Engineer: The target is a beta-1,3-N-acetylglucosaminyltransferase family protein from the IRL clade: MSDPTTKILTLVFFLVLVSQGYSECSLSDLHVTQHPTGIEINQNPEFLVIISNNCPCAQKNVKLECLNFQTVEPIDPSILSVSGDVCIVKGGQPIASGDVSVTFKYAWPHTFPLNPISSDSVC

The starting nanobody, numbered sequentially along its chain, is: EVQLVESGGGLVQAGGSLRLFCAASGFTIGDSIMAWLRQAPGKRREWVALIEDNGLTVYADSVKDRFTISRDNAKNTVSLQMNSLKPEDTAIYFCARIRSADDLLWGQGTQVTVSS

Backbone model:
């Protein structure tokens, strides 16, 4: 008698292998965190933003939700630039896999969501 | 009582190394976002290194590849290994726990002086 648990586990393992044949990243592999630094710039709290990529492939053309983004502390446009309601990370250059992170700081009375909205996998 | 106490500062020659320690009491450091900041004479305080609760570490460009932040959950401490020290690294170094803009816990700081 075949064991249904063994057949289900075998099928799940096979499906995982088929999925790993795709060299695509998900937006959820881009992690954006924001931390107050405890420093004030022109009486605005400063925030450190950390963007990291947990996908084995690089991700390029990374764009963040950026509606009404403002900062009294200028950001190097090669790290983050505002284009309408979207912020472009590293001018569209790839963000490598692993512990390499993109960081920038901004200062405003509150945080902005800065959620990833699009990217392209580079495998 | 919740507090952070820094130690390990001192005088060191350029090119030398120091290890700073930050001991936490009243909370568990392993569940916390911890950072090192510094303030040089006549300058505003700047962040140096941060370790997230998931273990991700990030560094200011000026110290990258020379400084290493690490956490010891058994001793409830965060440390900063500082190698290849330069005179511009001279500052008071502060340990911080970060929860929100209105909830930062600071230590008293420890002086690091790098002589040429």
């Amino acid at each position: 008698m075949s064991d249904p648990t063994t057949k289900i586990l075998t099928l799940v393992f096979f499906l995982v292998l088929v999925s790993q044949g795709y060299s695509e990243c998900s937006l959820s592999d881009l992690h954006v965190t924001q931390h107050p630094t405890g420093i004030e710039i022109n009486q605005n709290p400063e925030f450190l933003v950390i963007i990291s990529n947990n996908c084995p492939c690089a991700q390029k053309n990374v764009k963040l939700e950026c509606l009404n983004f403002q900062t009294v502390e200028p950001i190097d446009p090669s790290i983050l630039s505002v284009s309408g309601d979207v912020c472009i990370v590293k001018g569209g250059q790839p963000i490598a896999s692993g512990d390499v992170s993109v960081t920038f700081k901004y200062a405003w009375p509150h945080t902005f969501p800065l959620n990833p909205i699009s990217s392209d996998s580079v495998c | 009582e919740v507090q952070l106490v820094e130690s390990g500062g001192g005088l060191v020659q350029a090119g030398g190394s120091l290890r700073l320690f930050c001991a936490a009491s009243g909370f568990t450091i392993g569940d916390s976002i911890m950072a090192w900041l510094r303030q040089a004479p006549g300058k505003r305080r700047e962040w140096v290194a941060l370790i997230e609760d998931n273990g991700l570490t990030v560094y200011a460009d000026s110290v990258k590849d020379r400084f290493t932040i690490s956490r010891d959950n058994a001793k409830n401490t965060v440390s900063l290994q500082m190698n290849s020290l330069k005179p511009e690294d001279t500052a008071i170094y502060f340990c911080a726990r970060i929860r929100s803009a209105d909830d930062l816990l600071w230590g008293q700081g420890t002086q690091v002086t790098v002589s040429s």

Analyst: Every structure and binding effect here is computed rather than measured.

Engineer: What does I33G/L104S do to the nanobody?

Analyst: It is predicted to impair binding severely. I33 in CDR1 rests against target H35, and L104 in CDR3 covers target P36 and G38. The variant has no reliable pose, plausibly because both swaps remove nonpolar surface.

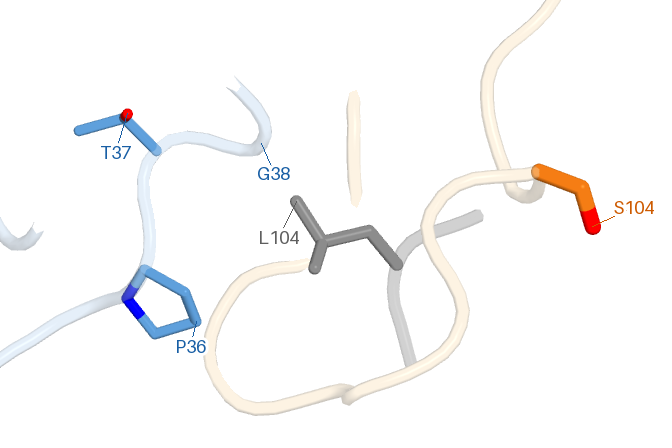
L104S overlaid on the earlier pose near target P36, T37 and G38, with the old side chain gray, the new one orange and target residues blue. In every panel, a dashed line is a polar contact in that particular model; only those that persist from model to model count as bonds in the text.

Engineer: And E52Y/V58I, in CDR2?

Analyst: It scores far below the start. Binder E52 hydrogen-bonds to target T33 and H35, while V58 sits against target I50 and T103. The variant cannot be placed with confidence. Losing the carboxylate or crowding these strands could each be responsible.

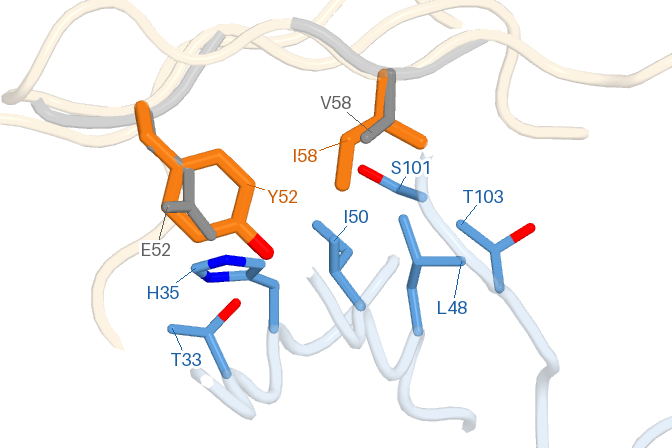
E52Y/V58I on the earlier pose, with target T33, H35, L48, I50, S101 and T103.

Engineer: How does I98L/A101L/L104V fare?

Analyst: Predicted affinity is lower. In the starting CDR3, I98 and L104 lean on target P36, and A101 grazes target P36, P45 and F47. The new contacts are uncertain, but keeping this loop hydrophobic is apparently not enough.

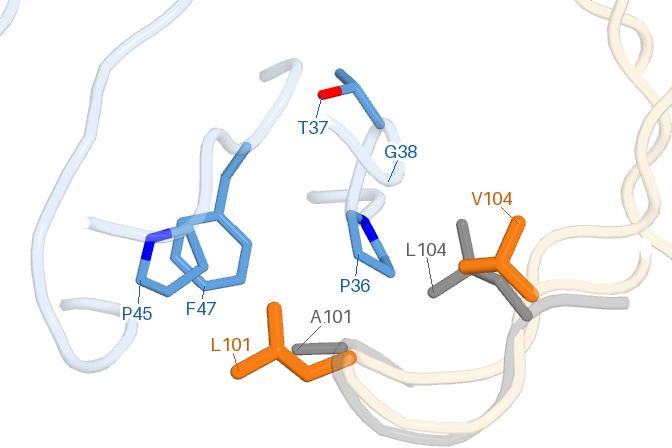
A101L/L104V beside target P36, T37, G38, P45 and F47.

Engineer: What about E52Y/V58S/I98R?

Analyst: The calculation strongly disfavors it and finds no dependable pose. The glutamate that bonds to target T33 and H35 is gone, and the nonpolar partners of target I50 and P36 become polar or charged. Any of these might hurt.

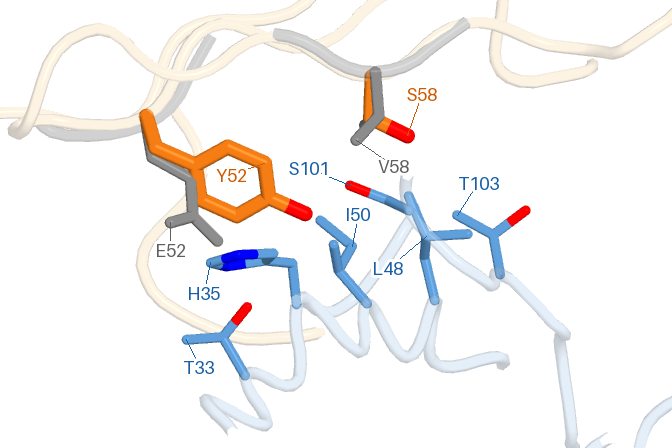
E52Y/V58S on the earlier pose, near target T33, H35, I50 and T103.

Engineer: Next is I33M/S100R/L104F.

Analyst: That is predicted to be very harmful. It replaces the branched side chains on target H35, P36 and G38, and puts a long cation where S100 in CDR3 only brushes target P36. Poor fit is possible, though there is no trustworthy pose to show it.

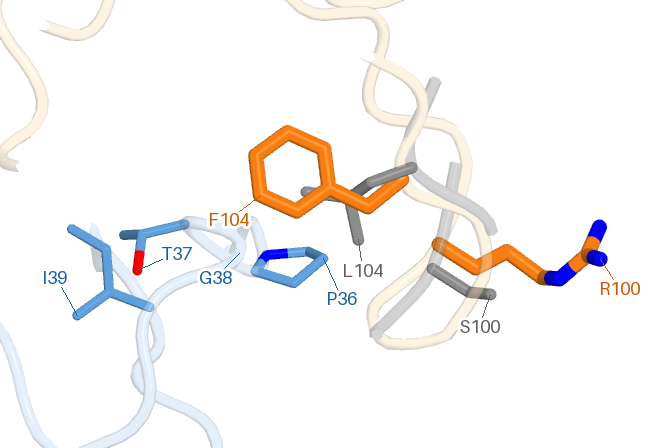
S100R/L104F on the earlier pose, alongside target P36, T37, G38 and I39.

Engineer: What happens with A101P alone?

Analyst: Predicted affinity is much lower. Alanine makes only glancing contact with target P36, P45 and F47, yet the proline variant has no settled pose. Proline restricts the backbone and removes an amide hydrogen, so it may distort CDR3.

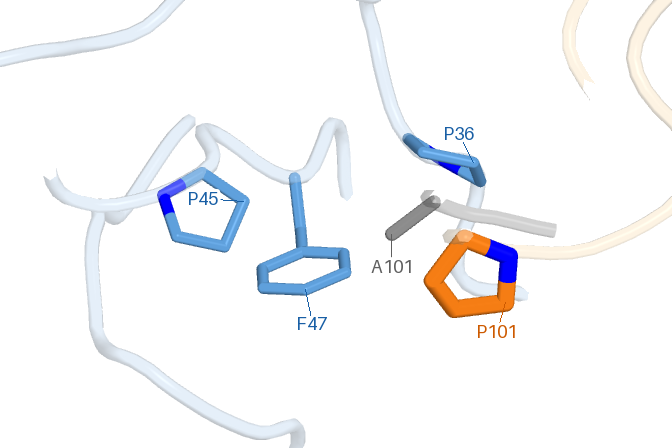
A101P on the earlier pose, facing target P36, P45 and F47.

Engineer: And I33P/L104I?

Analyst: It scores far above the start and becomes the current lead. Binder P33 keeps the contact with target H35, and I104 stays on target P36 while easing off G38. Those contacts do not explain so large a gain. Proline might steady CDR1, but the effects of the two swaps cannot be separated.

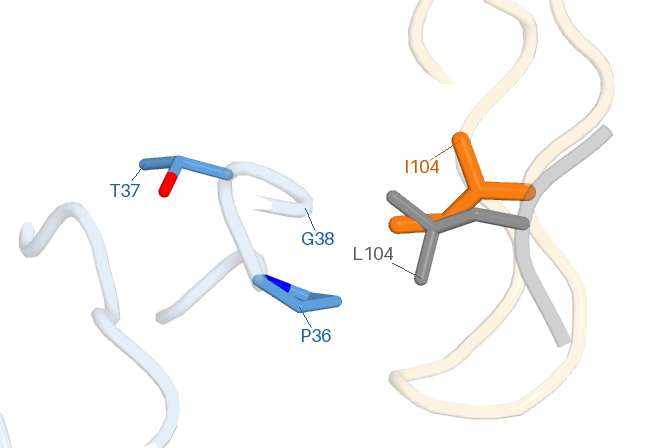
L104I next to target P36, T37 and G38.

Engineer: With those carried forward, what does S100T do?

Analyst: It is predicted to be harmless, with no clear gain, so the current lead keeps serine. Either side chain only skims target P36. Neighboring binder A101 loses its packing against that proline, at no evident cost.

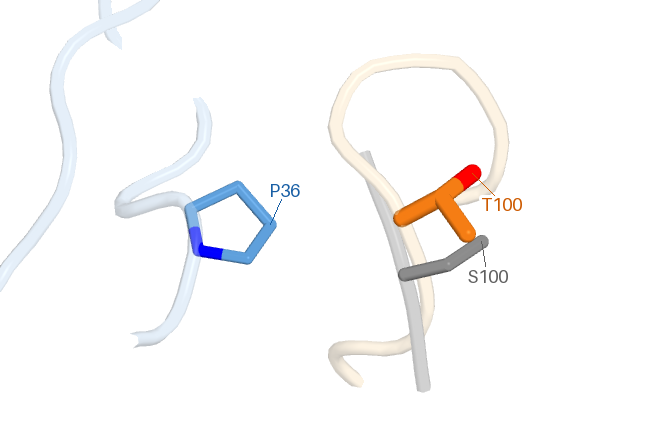
S100T near target P36.

Engineer: How about E52I/T57I?

Analyst: This pair is strongly disfavored by the calculation, and its placement is unresolved. T57 in CDR2 has no steady target contact, whereas E52 bonds to target T33 and H35 and, in the current lead, also touches target I50. An isoleucine side chain cannot hydrogen-bond, making E52I the likelier cause, although it is not isolated.

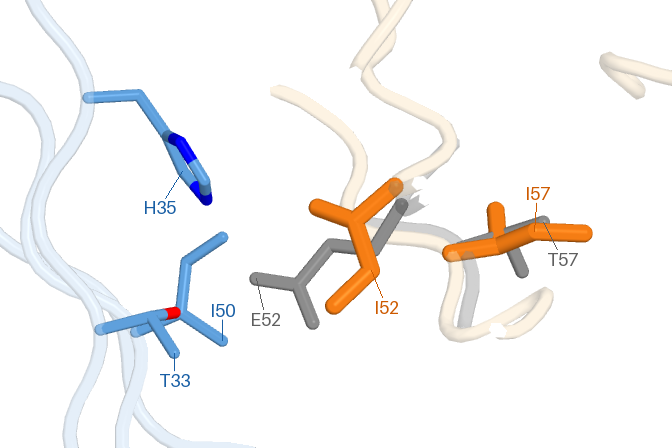
E52I/T57I on the earlier pose, with target T33, H35 and I50.

Engineer: What does P33L give?

Analyst: Much lower predicted affinity. The compact proline lies against target H35, and with leucine no reliable pose emerges. This single swap shows that the position matters, perhaps through limited space or the backbone shape that proline imposes.

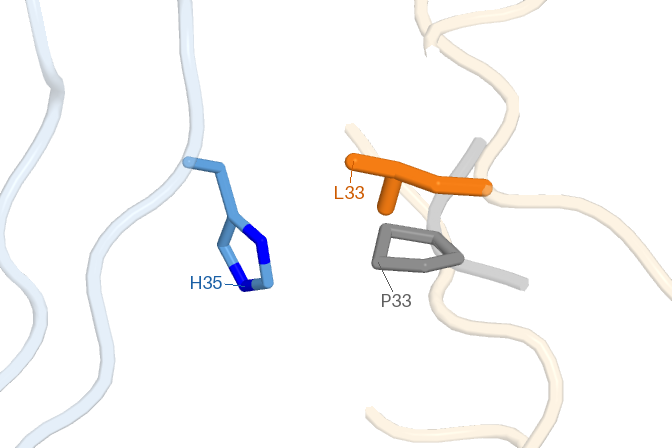
P33L beside target H35.

Engineer: And L50Y/L56H/S100V?

Analyst: It scores far below the current lead. In CDR2, L50 presses on target H35 and L56 grazes target I50 and S52, while binder S100 is peripheral. Tyrosine might crowd the histidine, but the variant's geometry is too uncertain to say.

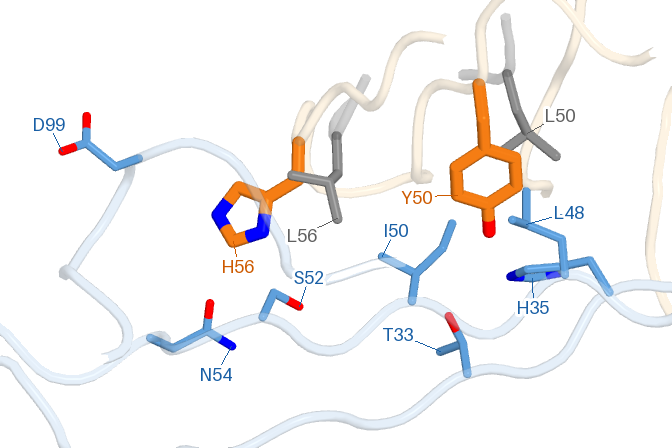
L50Y/L56H among target residues including H35, L48, I50 and S52.

Engineer: Where does E52L/I98Y land?

Analyst: It is predicted to impair binding greatly. Leucine cannot reproduce the glutamate's hydrogen bonds to target T33 and H35, and tyrosine puts a broad ring where isoleucine meets target P36. Either could explain the lack of a credible pose.

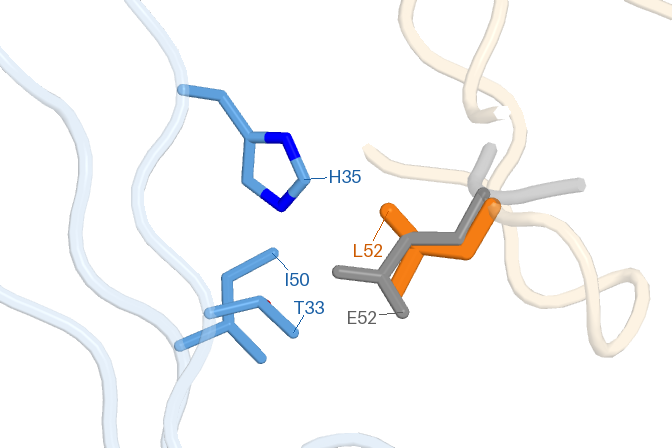
E52L opposite target T33, H35 and I50.

Engineer: What about E52R/L56I/I98D?

Analyst: The calculation heavily disfavors it, and the nanobody sits differently. The old residues face target T33, H35, P36 and I50. Now binder R52 hydrogen-bonds to target N44 and the Q43 backbone and touches target P109. Binder I56 meets target Q43, and binder D98 bonds to target W108 and H110. These new hydrogen bonds apparently do not make up for the original arrangement.

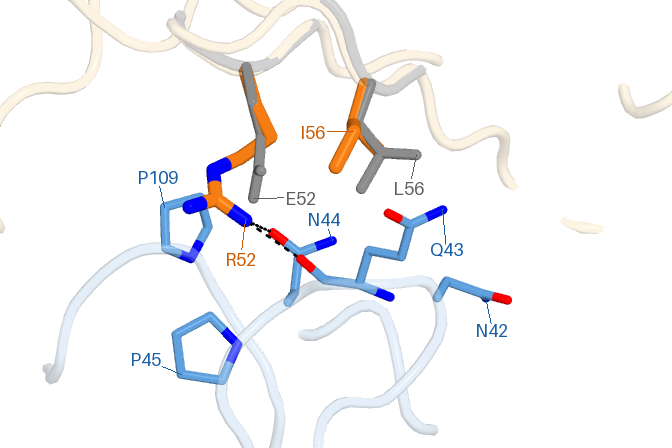
E52R/L56I with the old binder laid onto the new pose, near target N42, Q43, N44, P45 and P109.

Engineer: How does V58Q do?

Analyst: It is predicted to be very harmful. Valine nestles against target I50 and T103, and glutamine leaves the pose undetermined. A longer, polar side chain probably suits this close approach to the strands poorly.

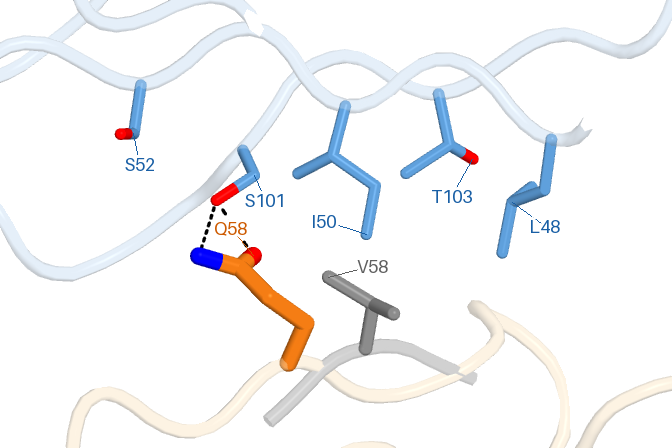
V58Q with target L48, I50, S52, S101 and T103.

Engineer: And V58A?

Analyst: It is predicted to improve binding and joins the current lead. Alanine keeps target I50 but gives up T103. Elsewhere, framework R44 gains packing against target I41, and binder L56 against target S52. The smaller side chain may let the whole nanobody settle more comfortably, though the earlier serine variant, with its other swaps, cannot test that idea.

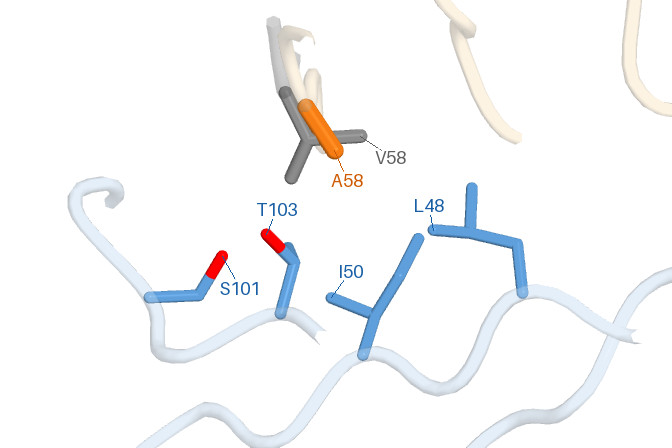
V58A with target L48, I50, S101 and T103.

Engineer: What comes of L56F/T57N/S100R?

Analyst: Predicted affinity is far lower. Binder L56 contacts target S52 and D99, whereas phenylalanine retains only S52. Binder position 57 still brushes target D99 and S101, and position 100 still brushes target P36. Such modest changes do not account for the size of the drop.

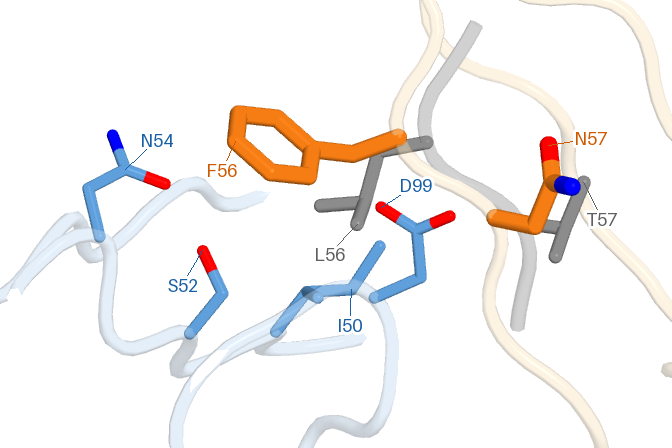
L56F/T57N near target I50, S52, N54 and D99.

Engineer: How about S32Y/T57R/A101V?

Analyst: The calculation favors it, and all three swaps enter the current lead. Binder A101 rests on target P36 alone, while valine also reaches target P45 and F47. Position 32 in CDR1 has no steady contact before or after, and position 57 still only grazes target D99 and S101. Filling the nonpolar patch is a plausible explanation, but no variant isolates A101V.

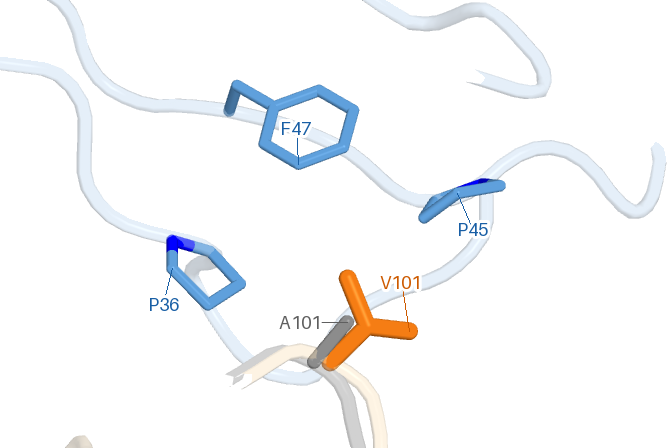
A101V facing target P36, P45 and F47.

Engineer: What does I29V change?

Analyst: It scores about level with the current lead, which keeps isoleucine. Neither residue at this CDR1 position has steady contact with the target, which may be why losing a carbon matters little.

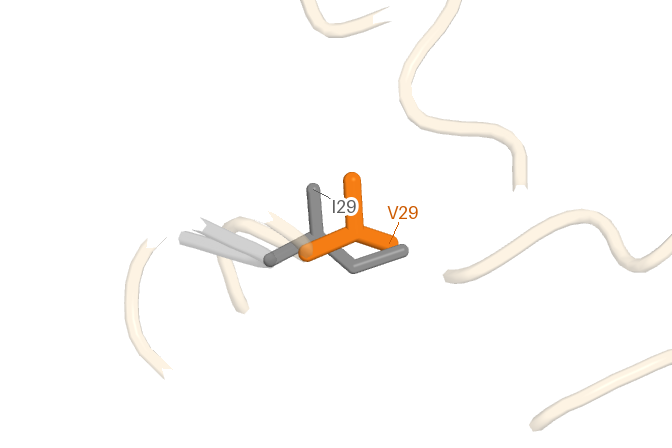
I29V, with no target residue close enough to draw.

Engineer: And R57L/Y59R/I104L?

Analyst: It is predicted to be harmful. In CDR2, L57 loses arginine's faint contact with target D99 while still skimming S101, and position 59 stays lightly on target T103. Binder L104 lies more firmly on target P36 and G38 than isoleucine does in the current lead. The variant loses despite that added packing, and the contacts give no clear reason.

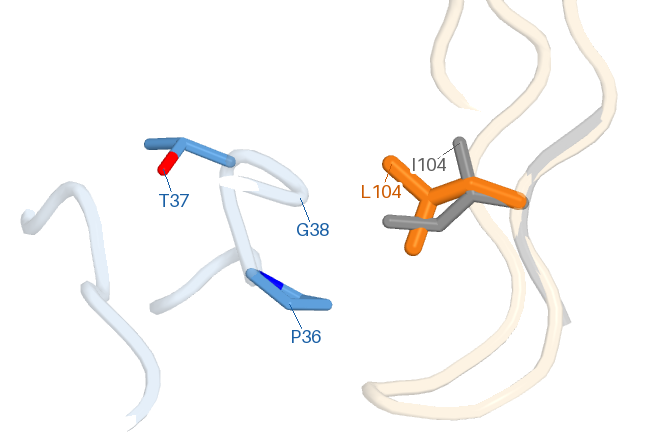
I104L beside target P36, T37 and G38.

Engineer: Which design comes out best overall?

Analyst: The one carrying S32Y/I33P/T57R/V58A/A101V/L104I. It scores far above the start, and its interface is predicted with confidence. Its sequence is: EVQLVESGGGLVQAGGSLRLFCAASGFTIGDYPMAWLRQAPGKRREWVALIEDNGLRAYADSVKDRFTISRDNAKNTVSLQMNSLKPEDTAIYFCARIRSVDDILWGQGTQVTVSS

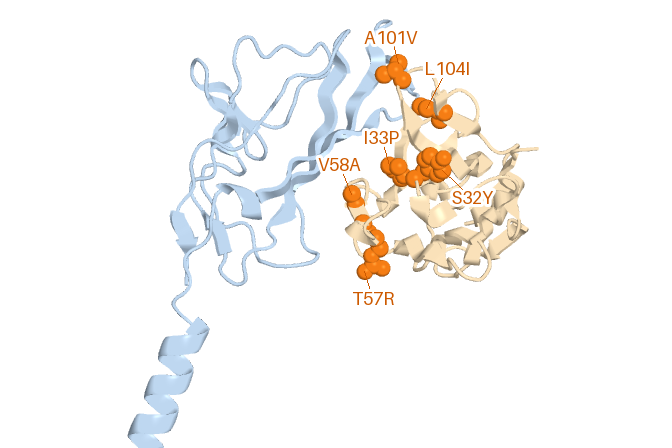
The whole final complex, with the target pale blue, the binder pale orange and side chains that differ from the start as orange spheres.

Engineer: So what does this target want from a binder?

Analyst: The predictions favor a closely fitted, mostly nonpolar surface around one polar anchor. Binder E52 hydrogen-bonds to target T33 and H35, with binder P33 and L50 flanking that histidine. In CDR3, branched I98 and V101 cover target P36, and the valine extends to target P45 and F47. In CDR2, a small A58 suits target I50, and L56 meets target S52. The framework contributes too: binder L37 lies on target I39, R44 on target I41, W47 on target T37 and L48, and W106 on target G38.

Single swaps in the binder argue against leucine at 33, glutamine at 58 and proline at 101. Every variant that replaces E52 is strongly disfavored, as is every one with an aromatic at 50, 56, 98 or 104, though these always come with other swaps. Conservative changes at 29 and 100 appear neutral. Overall, the calculation favors keeping the glutamate and surrounding it with compact aliphatic side chains sized to each site.